Mutations in a helical minibinder against an Ig-like domain

The site on this Ig-like domain-containing protein from Archelosauria posed a problem of mixed chemistry. Aliphatic side chains on its strands lay among amides, histidines and tyrosines, so a binder had to cover nonpolar surface without stranding polar groups away from water. Both the structures and every effect on binding described here came from computational prediction, not from measurement.

Target sequence: MDHAAFLVAVLQVCRILANVEGRFVDSTIKLSEHMKLECIYPKKAVIIQTSWMKHNGSHKENVAVLHPIYGTHIEDKYRGRIYFENTSIEDQSLSFNKSTLEDVGLYFCSIVTYPDGVSEKVIEVIHPGKEISHHFF

Starting binder sequence: MIIFIIIIIIIIIIDIIIQKKIQKKIKEKINNGFKSADDYERELQEWAKSSDPRLRRVGRALLRMTMFGRLMQRQRERERRERERERLQ

Predicted complex (target, then binder):
């Protein structure tokens, strides 16, 4: 067997696995009126910018940003409905004042730090009754 | 063998000292704030050219985010101009 052919096959399998949408989520929560999307960066790093995004079926769209120049920016769709917790410097969590069924989905918290670089947390918000009511013994 | 161990320890200590100095400088800049978006972008360009690979990575990532924002602003301006032309006919 040719070592080059084996390496190409391994690289192709790795590329296929990287393209699979089976992304590991950091947490799963049920939709609730006052739900909290937890994003805490506990390491001793300087947080420069935090971005929240949501997957809308085809691409990520912006939800909110903690920007070093412009401060807190919340997209129009979420204005008045979400806020940053700000309980500590490490706490980049996003909370809902009032959520809707459209808020179900996959959320991404991207934290840019020095020296650790970019860190991403993935949080899934699911319908309140779907998972538990269908799981049996 | 002992000499190699001592050299490695010295390199690690120097790298930790450099990292902590850069981290403190960045924290001070963030706490003091930036006077304008242009000042912030200039700082990011300095970071992207830094001898520290960790700071280069951060600077380049943040510049991509800034460039994306400018592209979105240009797209919104083109759409506004197109709507204005449709009204003038």
């Amino acid at each position: 067997m040719d070592h080059a052919a084996f390496l190409v096959a391994v690289l192709q399998v790795c590329r296929i696995l990287a393209n699979v949408e089976g992304r590991f989520v950091d947490s799963t929560i049920k939709l609730s009126e006052h739900m909290k999307l937890e994003c805490i960066y506990p390491k001793k790093a300087v947080i420069i910018q935090t971005s929240w995004m949501k997957h809308n079926g085809s691409h990520k769209e912006n939800v909110a940003v903690l920007h070093p120049i412009y401060g807190t920016h919340i997209e129009d769709k979420y204005r008045g409905r979400i806020y940053f917790e700000n309980t500590s410097i490490e706490d980049q969590s996003l909370s809902f004042n009032k959520s809707t069924l459209e808020d179900v989905g996959l959320y991404f918290c991207s934290i840019v730090t020095y020296p650790d670089g970019v860190s991403e947390k993935v949080i899934e918000v699911i319908h309140p009754g779907k998972e538990i009511s269908h799981h049996f013994f | 063998m002992i000499i190699f161990i001592i050299i490695i320890i010295i390199i690690i200590i120097i790298d930790i000292i450099i990292q902590k100095k850069i981290q403190k400088k960045i924290k001070e800049k963030i706490n003091n704030g930036f006077k304008s978006a242009d000042d912030y972008e200039r700082e990011l360009q300095e970071w992207a050219k830094s001898s520290d690979p960790r700071l280069r990575r951060v600077g380049r990532a943040l510049l991509r985010m800034t460039m994306f924002g400018r592209l979105m602003q240009r797209q919104r301006e083109r759409e506004r101009r197109e709507r204005e032309r449709e009204r003038l006919q």

In the 89-residue starting binder, the first helix lay against target V46, I48, Y114 and P115, the second reached target H67, P68 and I69, and the third met target I48, Q49, V112 and Y114. All mutations were in the binder. Each design was built on and compared with the best so far, called the reference.

1. R54→E + R57→F was predicted to be strongly deleterious. Binder R54 had rested against target Y114, while binder R57 only grazed target P115. The mutant could not be placed reliably, so its contacts were unknown. Replacing a long cationic side chain with a shorter acid may have suited the tyrosine ring poorly, but the two mutations were not separated.

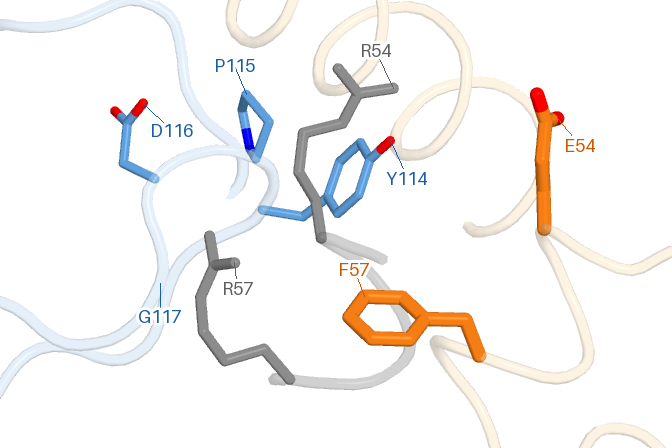
R54→E + R57→F overlaid on the reference pose near target Y114 and P115, with old side chains gray, new ones orange and target residues blue. Throughout, dashed lines are the polar contacts of just the one model drawn; the text goes by what most predictions agree on, which may be fewer bonds.

2. R54→H + L55→W was also predicted to be strongly deleterious. Both original binder residues had touched target Y114, and the mutant had no dependable binding mode. Two rigid rings may have fitted around the tyrosine less well than the more flexible arginine and leucine.

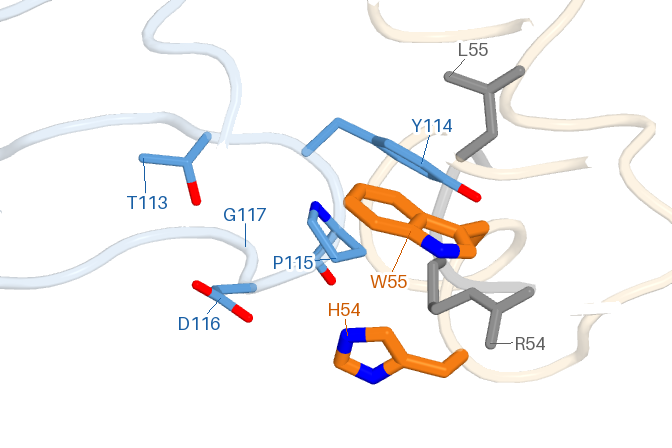
R54→H + L55→W overlaid on the reference pose beside target T113, Y114 and P115.

3. For I7→P + I26→V, the predicted effect was beneficial, and this design became the reference. Binder position 7 made no stable target contact as either residue. The smaller binder V26 kept target V46 and Y114 but released target I48, which binder I30 picked up. Trimming a methyl group may have let the helix settle differently, although an indirect effect of the helix-breaking proline could not be excluded.

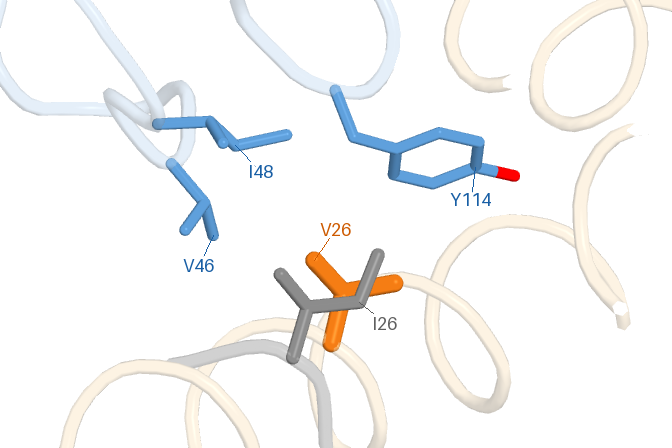
I26→V with target V46, I48 and Y114.

4. K27→V + D52→Y was predicted to be highly deleterious. Binder D52 had hydrogen-bonded to target Y114, whereas tyrosine in its place made no lasting contact. The pose shifted: binder residue 27 moved from target V46 to Y114, and binder Q19 and I22 left that ring. Losing the carboxylate, a good partner for a tyrosine hydroxyl, was a plausible but unisolated cause.

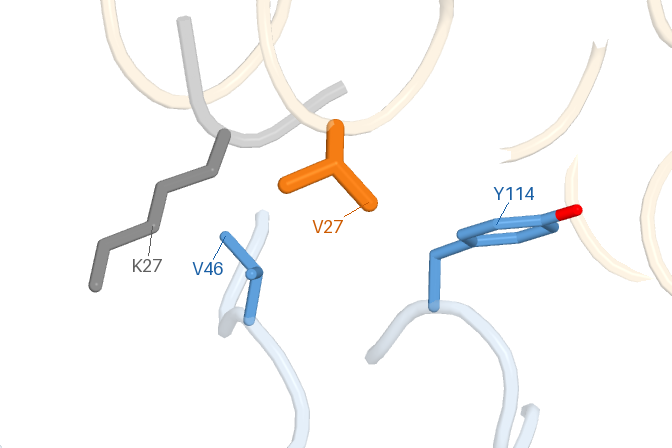
K27→V with target V46 and Y114.

5. With L55→E + A61→I, the prediction was again strongly deleterious, and no trustworthy pose emerged. Binder L55 had given target Y114 a nonpolar neighbor, and binder A61 had sat at the edge of contact with target V118. A charge against the ring or added bulk near the valine could each have been responsible.

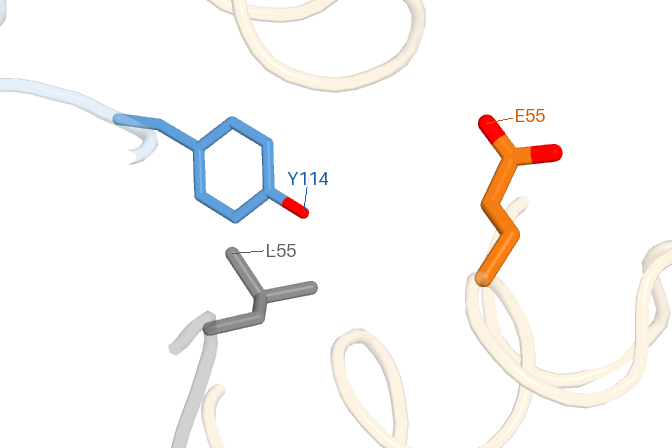
L55→E overlaid on the reference pose beside target Y114.

6. A37→Q + F68→M was predicted to be neutral and was not carried forward. Binder Q37 reached target Y70, which alanine had only brushed. Binder M68 met target N62, where phenylalanine had made no consistent contact, and binder V26 regained target I48. The added contacts brought no evident advantage.

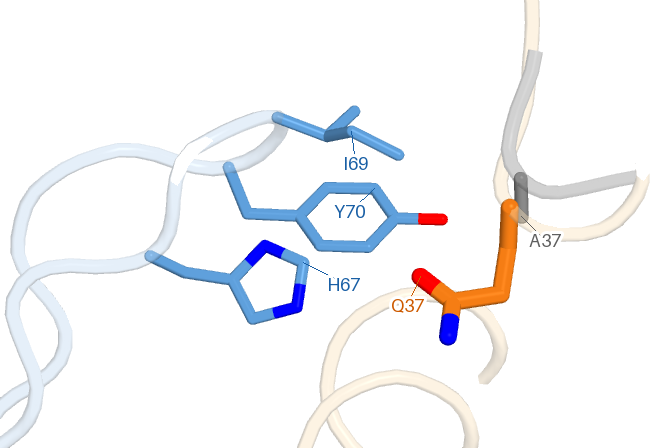
A37→Q with target H67, I69 and Y70.

7. S36→K + M65→R had a strongly deleterious predicted effect. Binder S36 had been marginal to target I69, and binder M65 had leaned on target V112. The new complex was too uncertain to interpret. Both mutations put long, charged side chains near aliphatic surface, where shedding water would probably be costly.

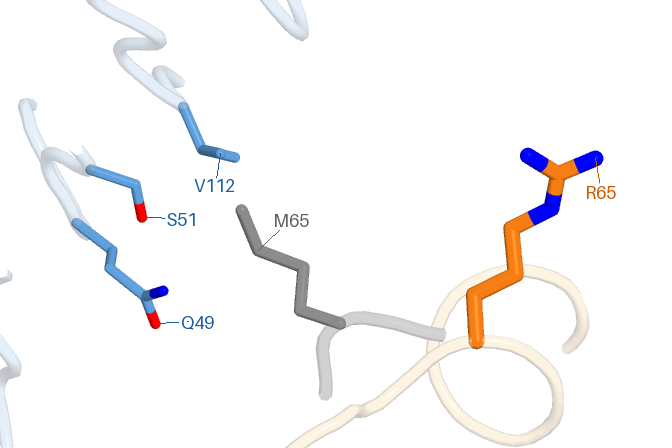
M65→R overlaid on the reference pose near target Q49, S51 and V112.

8. Q23→N + M67→F was predicted to be deleterious by a wide margin. The shorter binder N23 lost target V46 and a hydrogen bond to the target K44 backbone, bonding to target Y114 instead. Binder F67 spread across target N62 to V65, H73 and E75, where methionine had found no steady partner. However, the pose shifted and binder Q19 and I22 left target Y114, suggesting that the new patch did not repay the disruption.

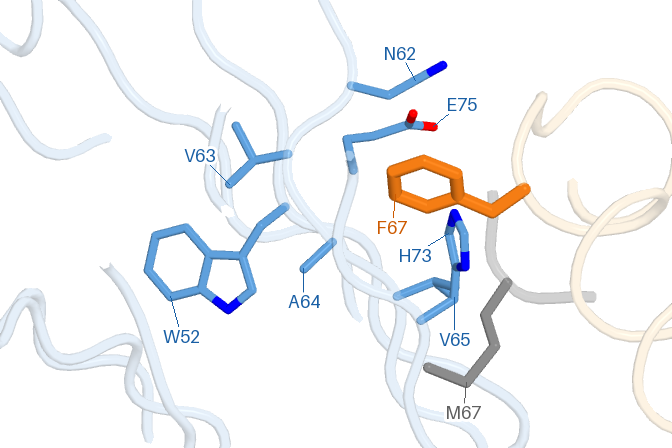
M67→F with target N62, V63, A64, V65, H73 and E75, the old binder overlaid on the new pose.

9. M65→S alone was predicted to be beneficial and gave the new reference, which retained I7→P + I26→V. Binder S65 exchanged methionine's contact with target V112 for a hydrogen bond to target Q49. The pose shifted, bringing binder V58 onto target I48 and letting binder Y40 hydrogen-bond to target H67 and touch target Y70. Binder Q23, F34 and Y40 gave up target V46, I69 and P68, respectively. A small hydroxyl side chain probably both complemented the amide and left room for reseating, which the arginine of design 7 would not have done.

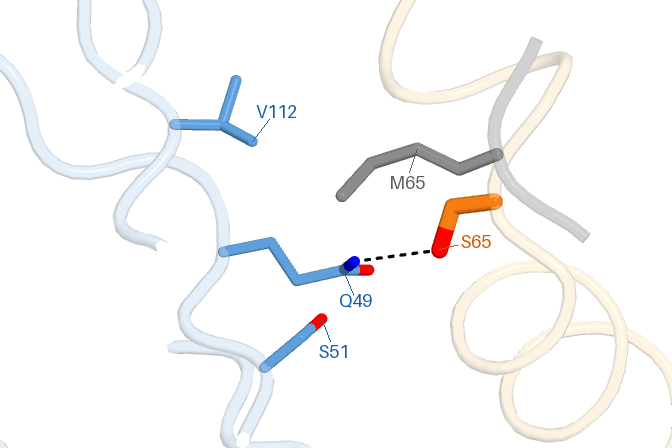
M65→S with target Q49, S51 and V112.

10. The prediction for I22→Q + K27→E was neutral, leaving the reference unchanged. Binder Q22 still touched target Y114, and binder E27 still touched target V46. Binder V26 gained the tyrosine as binder Q19 lost it. Tolerance of the charge reversal suggested that position 27 met the valine through its methylene groups.

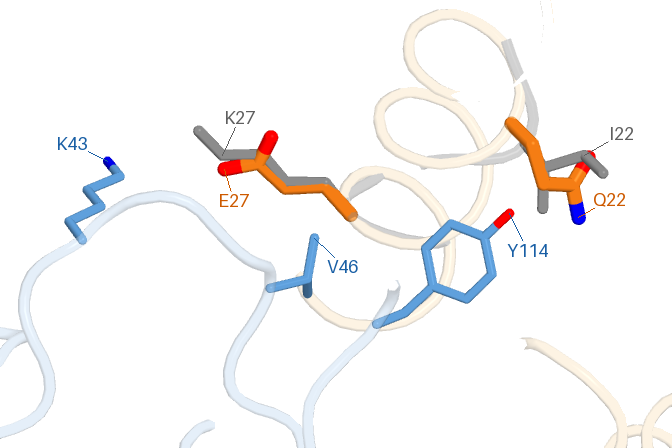
I22→Q + K27→E with target K43, V46 and Y114.

11. R54→Y on its own was predicted to be strongly deleterious. Binder Y54 kept target Y114 and added target P115, but binder Q19 and D52 lost packing against Y114, and binder R70 lost packing against target E75. Together with designs 1 and 2, this suggested that arginine's combination of reach, flexibility and positive charge suited the spot beside the ring.

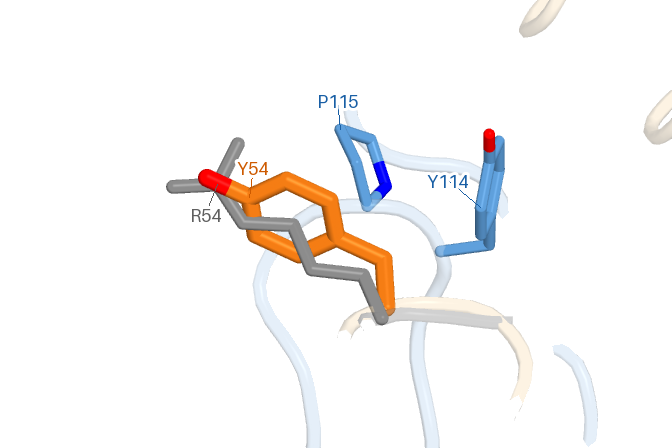
R54→Y with target Y114 and P115.

12. D52→R + F68→S was likewise predicted to be highly deleterious. Binder R52 lost both the hydrogen bond and the packing that aspartate had made with target Y114. Binder S68 scarcely reached target Q49, which phenylalanine had contacted in this reference, and binder V58 left target I48. The parallel with design 4 pointed toward D52, although neither design changed it alone.

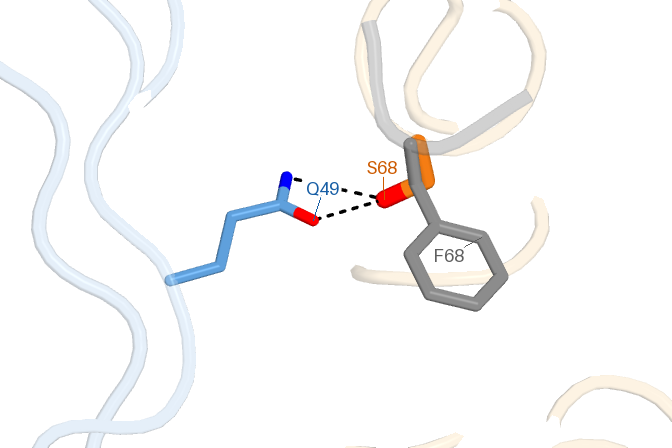
F68→S with target Q49.

13. Q23→K + R57→E came out neutral in the prediction and was not kept. Binder K23 retained target Y114, added target V46 and hydrogen-bonded to the target K44 backbone, while binder V26 lost V46. Binder position 57 had no stable contact with either charge. Its tolerance here made position 54 the likelier source of the loss in design 1, though phenylalanine at 57 was never tested alone.

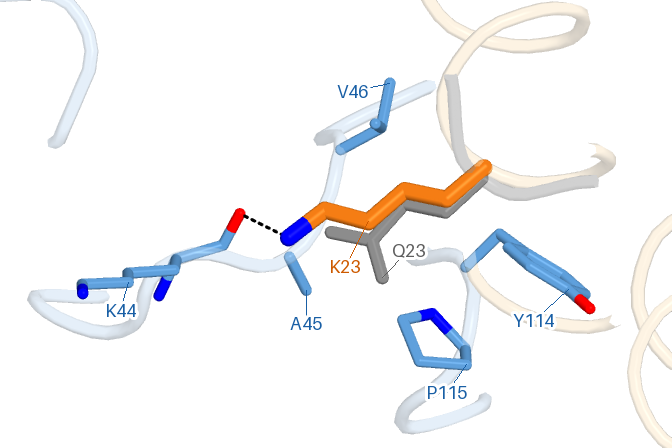
Q23→K with target K44, V46, Y114 and P115.

14. R54→M + V58→M was predicted to be deleterious, though less severely than the other designs altering position 54. Binder M54 touched target Y114 and P115, while binder M58 kept target I48 and Y114 but lost target V112. On the first helix, contact with the tyrosine passed from binder Q19 and I22 to V26, K27 and I30. Methionine may have partly mimicked arginine's flexible chain, but its effect could not be separated from that of V58→M.

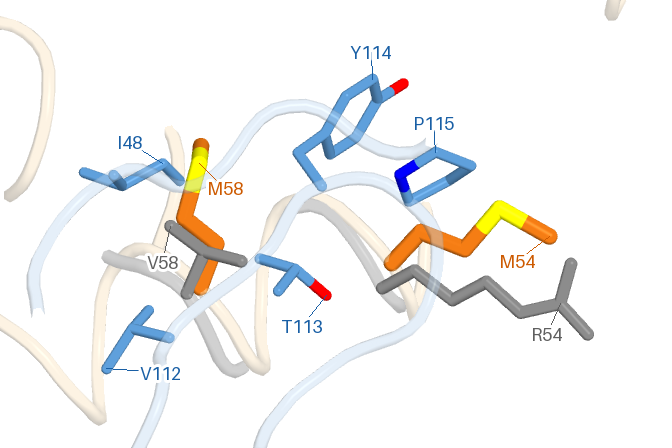
R54→M + V58→M with target I48, V112, Y114 and P115.

15. T66→S was predicted to be neutral, and threonine was retained. Both binder residues hydrogen-bonded to target N62, suggesting that the hydroxyl mattered more than the methyl group. Binder W47 replaced V58 against target I48, and binder F68 left target Q49, with no apparent net cost.

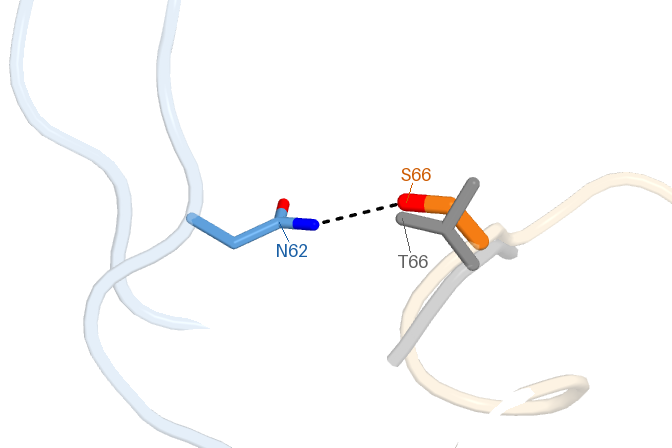
T66→S with target N62.

16. For K27→Q, the predicted effect was also neutral, and the reference stood. Binder Q27 met target V46 as lysine and glutamate had, consistent with charge being unimportant here. Binder F34 regained target I69 and binder R74 hydrogen-bonded to target H73, while binder R70 lost packing against target E75.

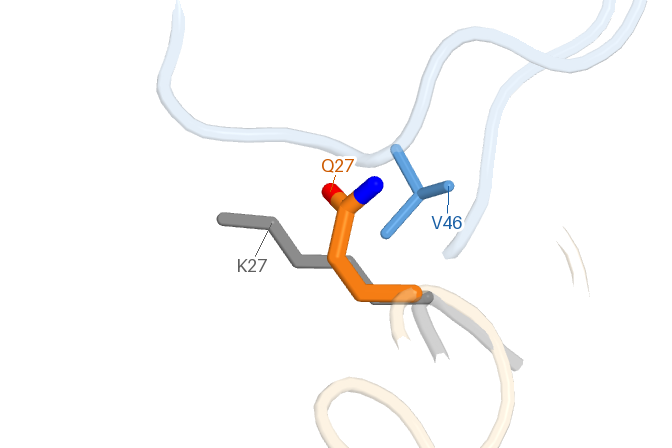
K27→Q with target V46.

17. Q23→M + M67→A was predicted to be neutral and was not adopted. Binder M23 added target V46 and P115 to its contact with Y114. In this reference binder M67 had covered target N62, A64, V65 and E75, of which alanine kept only V65. Either that patch contributed little, or gains at position 23 offset its loss.

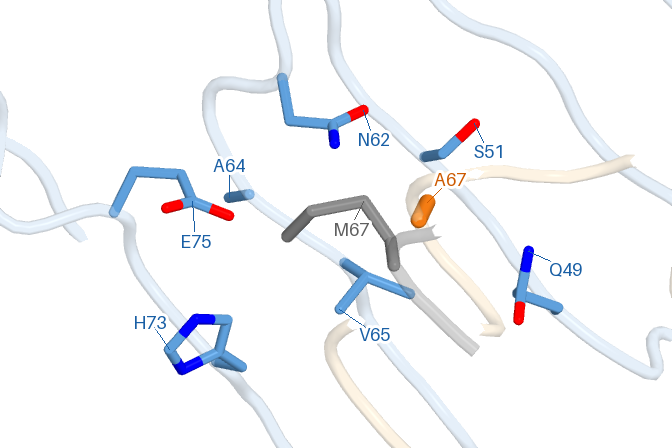
M67→A with target N62, A64, V65 and E75.

The best design overall was design 9, carrying I7→P + I26→V + M65→S. It was predicted to bind better than the starting binder, with a confidently modelled interface.

Final binder sequence: MIIFIIPIIIIIIIDIIIQKKIQKKVKEKINNGFKSADDYERELQEWAKSSDPRLRRVGRALLRSTMFGRLMQRQRERERRERERERLQ

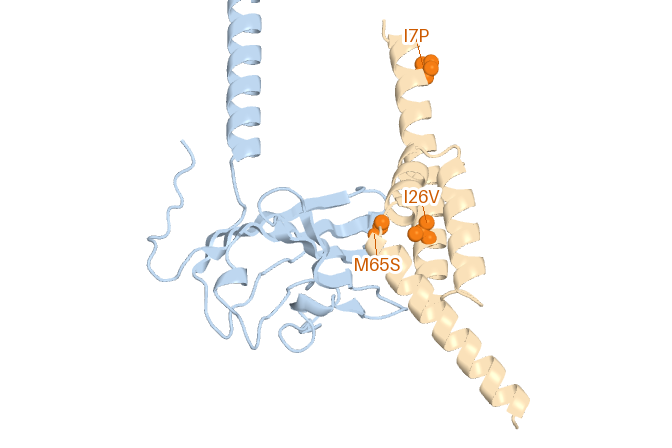
The final complex, with the target pale blue, the binder pale orange and side chains differing from the start as orange spheres.

The predictions favored a binder that enclosed target Y114, with D52 as a hydrogen-bond partner, R54 and L55 against the tyrosine, and Q19, I22 and Q23 arriving from the first helix. The evidence was firmest for arginine at 54, since D52 and L55 were changed only in pairs. Aliphatic binder residues V26, I30, V58 and L62 covered the nonpolar patch of target V46, I48 and V112.

At the target's amides, the predictions favored small hydroxyl side chains: serine at binder position 65 for target Q49, and threonine or serine at 66 for target N62. Binder Y40 hydrogen-bonded to target H67 and binder R70 formed a salt bridge with target E75, though neither was mutated. Long side chains of differing chemistry were tolerated at binder positions 23 and 27.

The predictions argued against replacing binder D52 or R54, and, less directly, against charge or bulk at 55 and a large cation at 65. Extra contacts alone were a poor guide, particularly when they came with a shift that drew binder Q19 and I22 away from target Y114.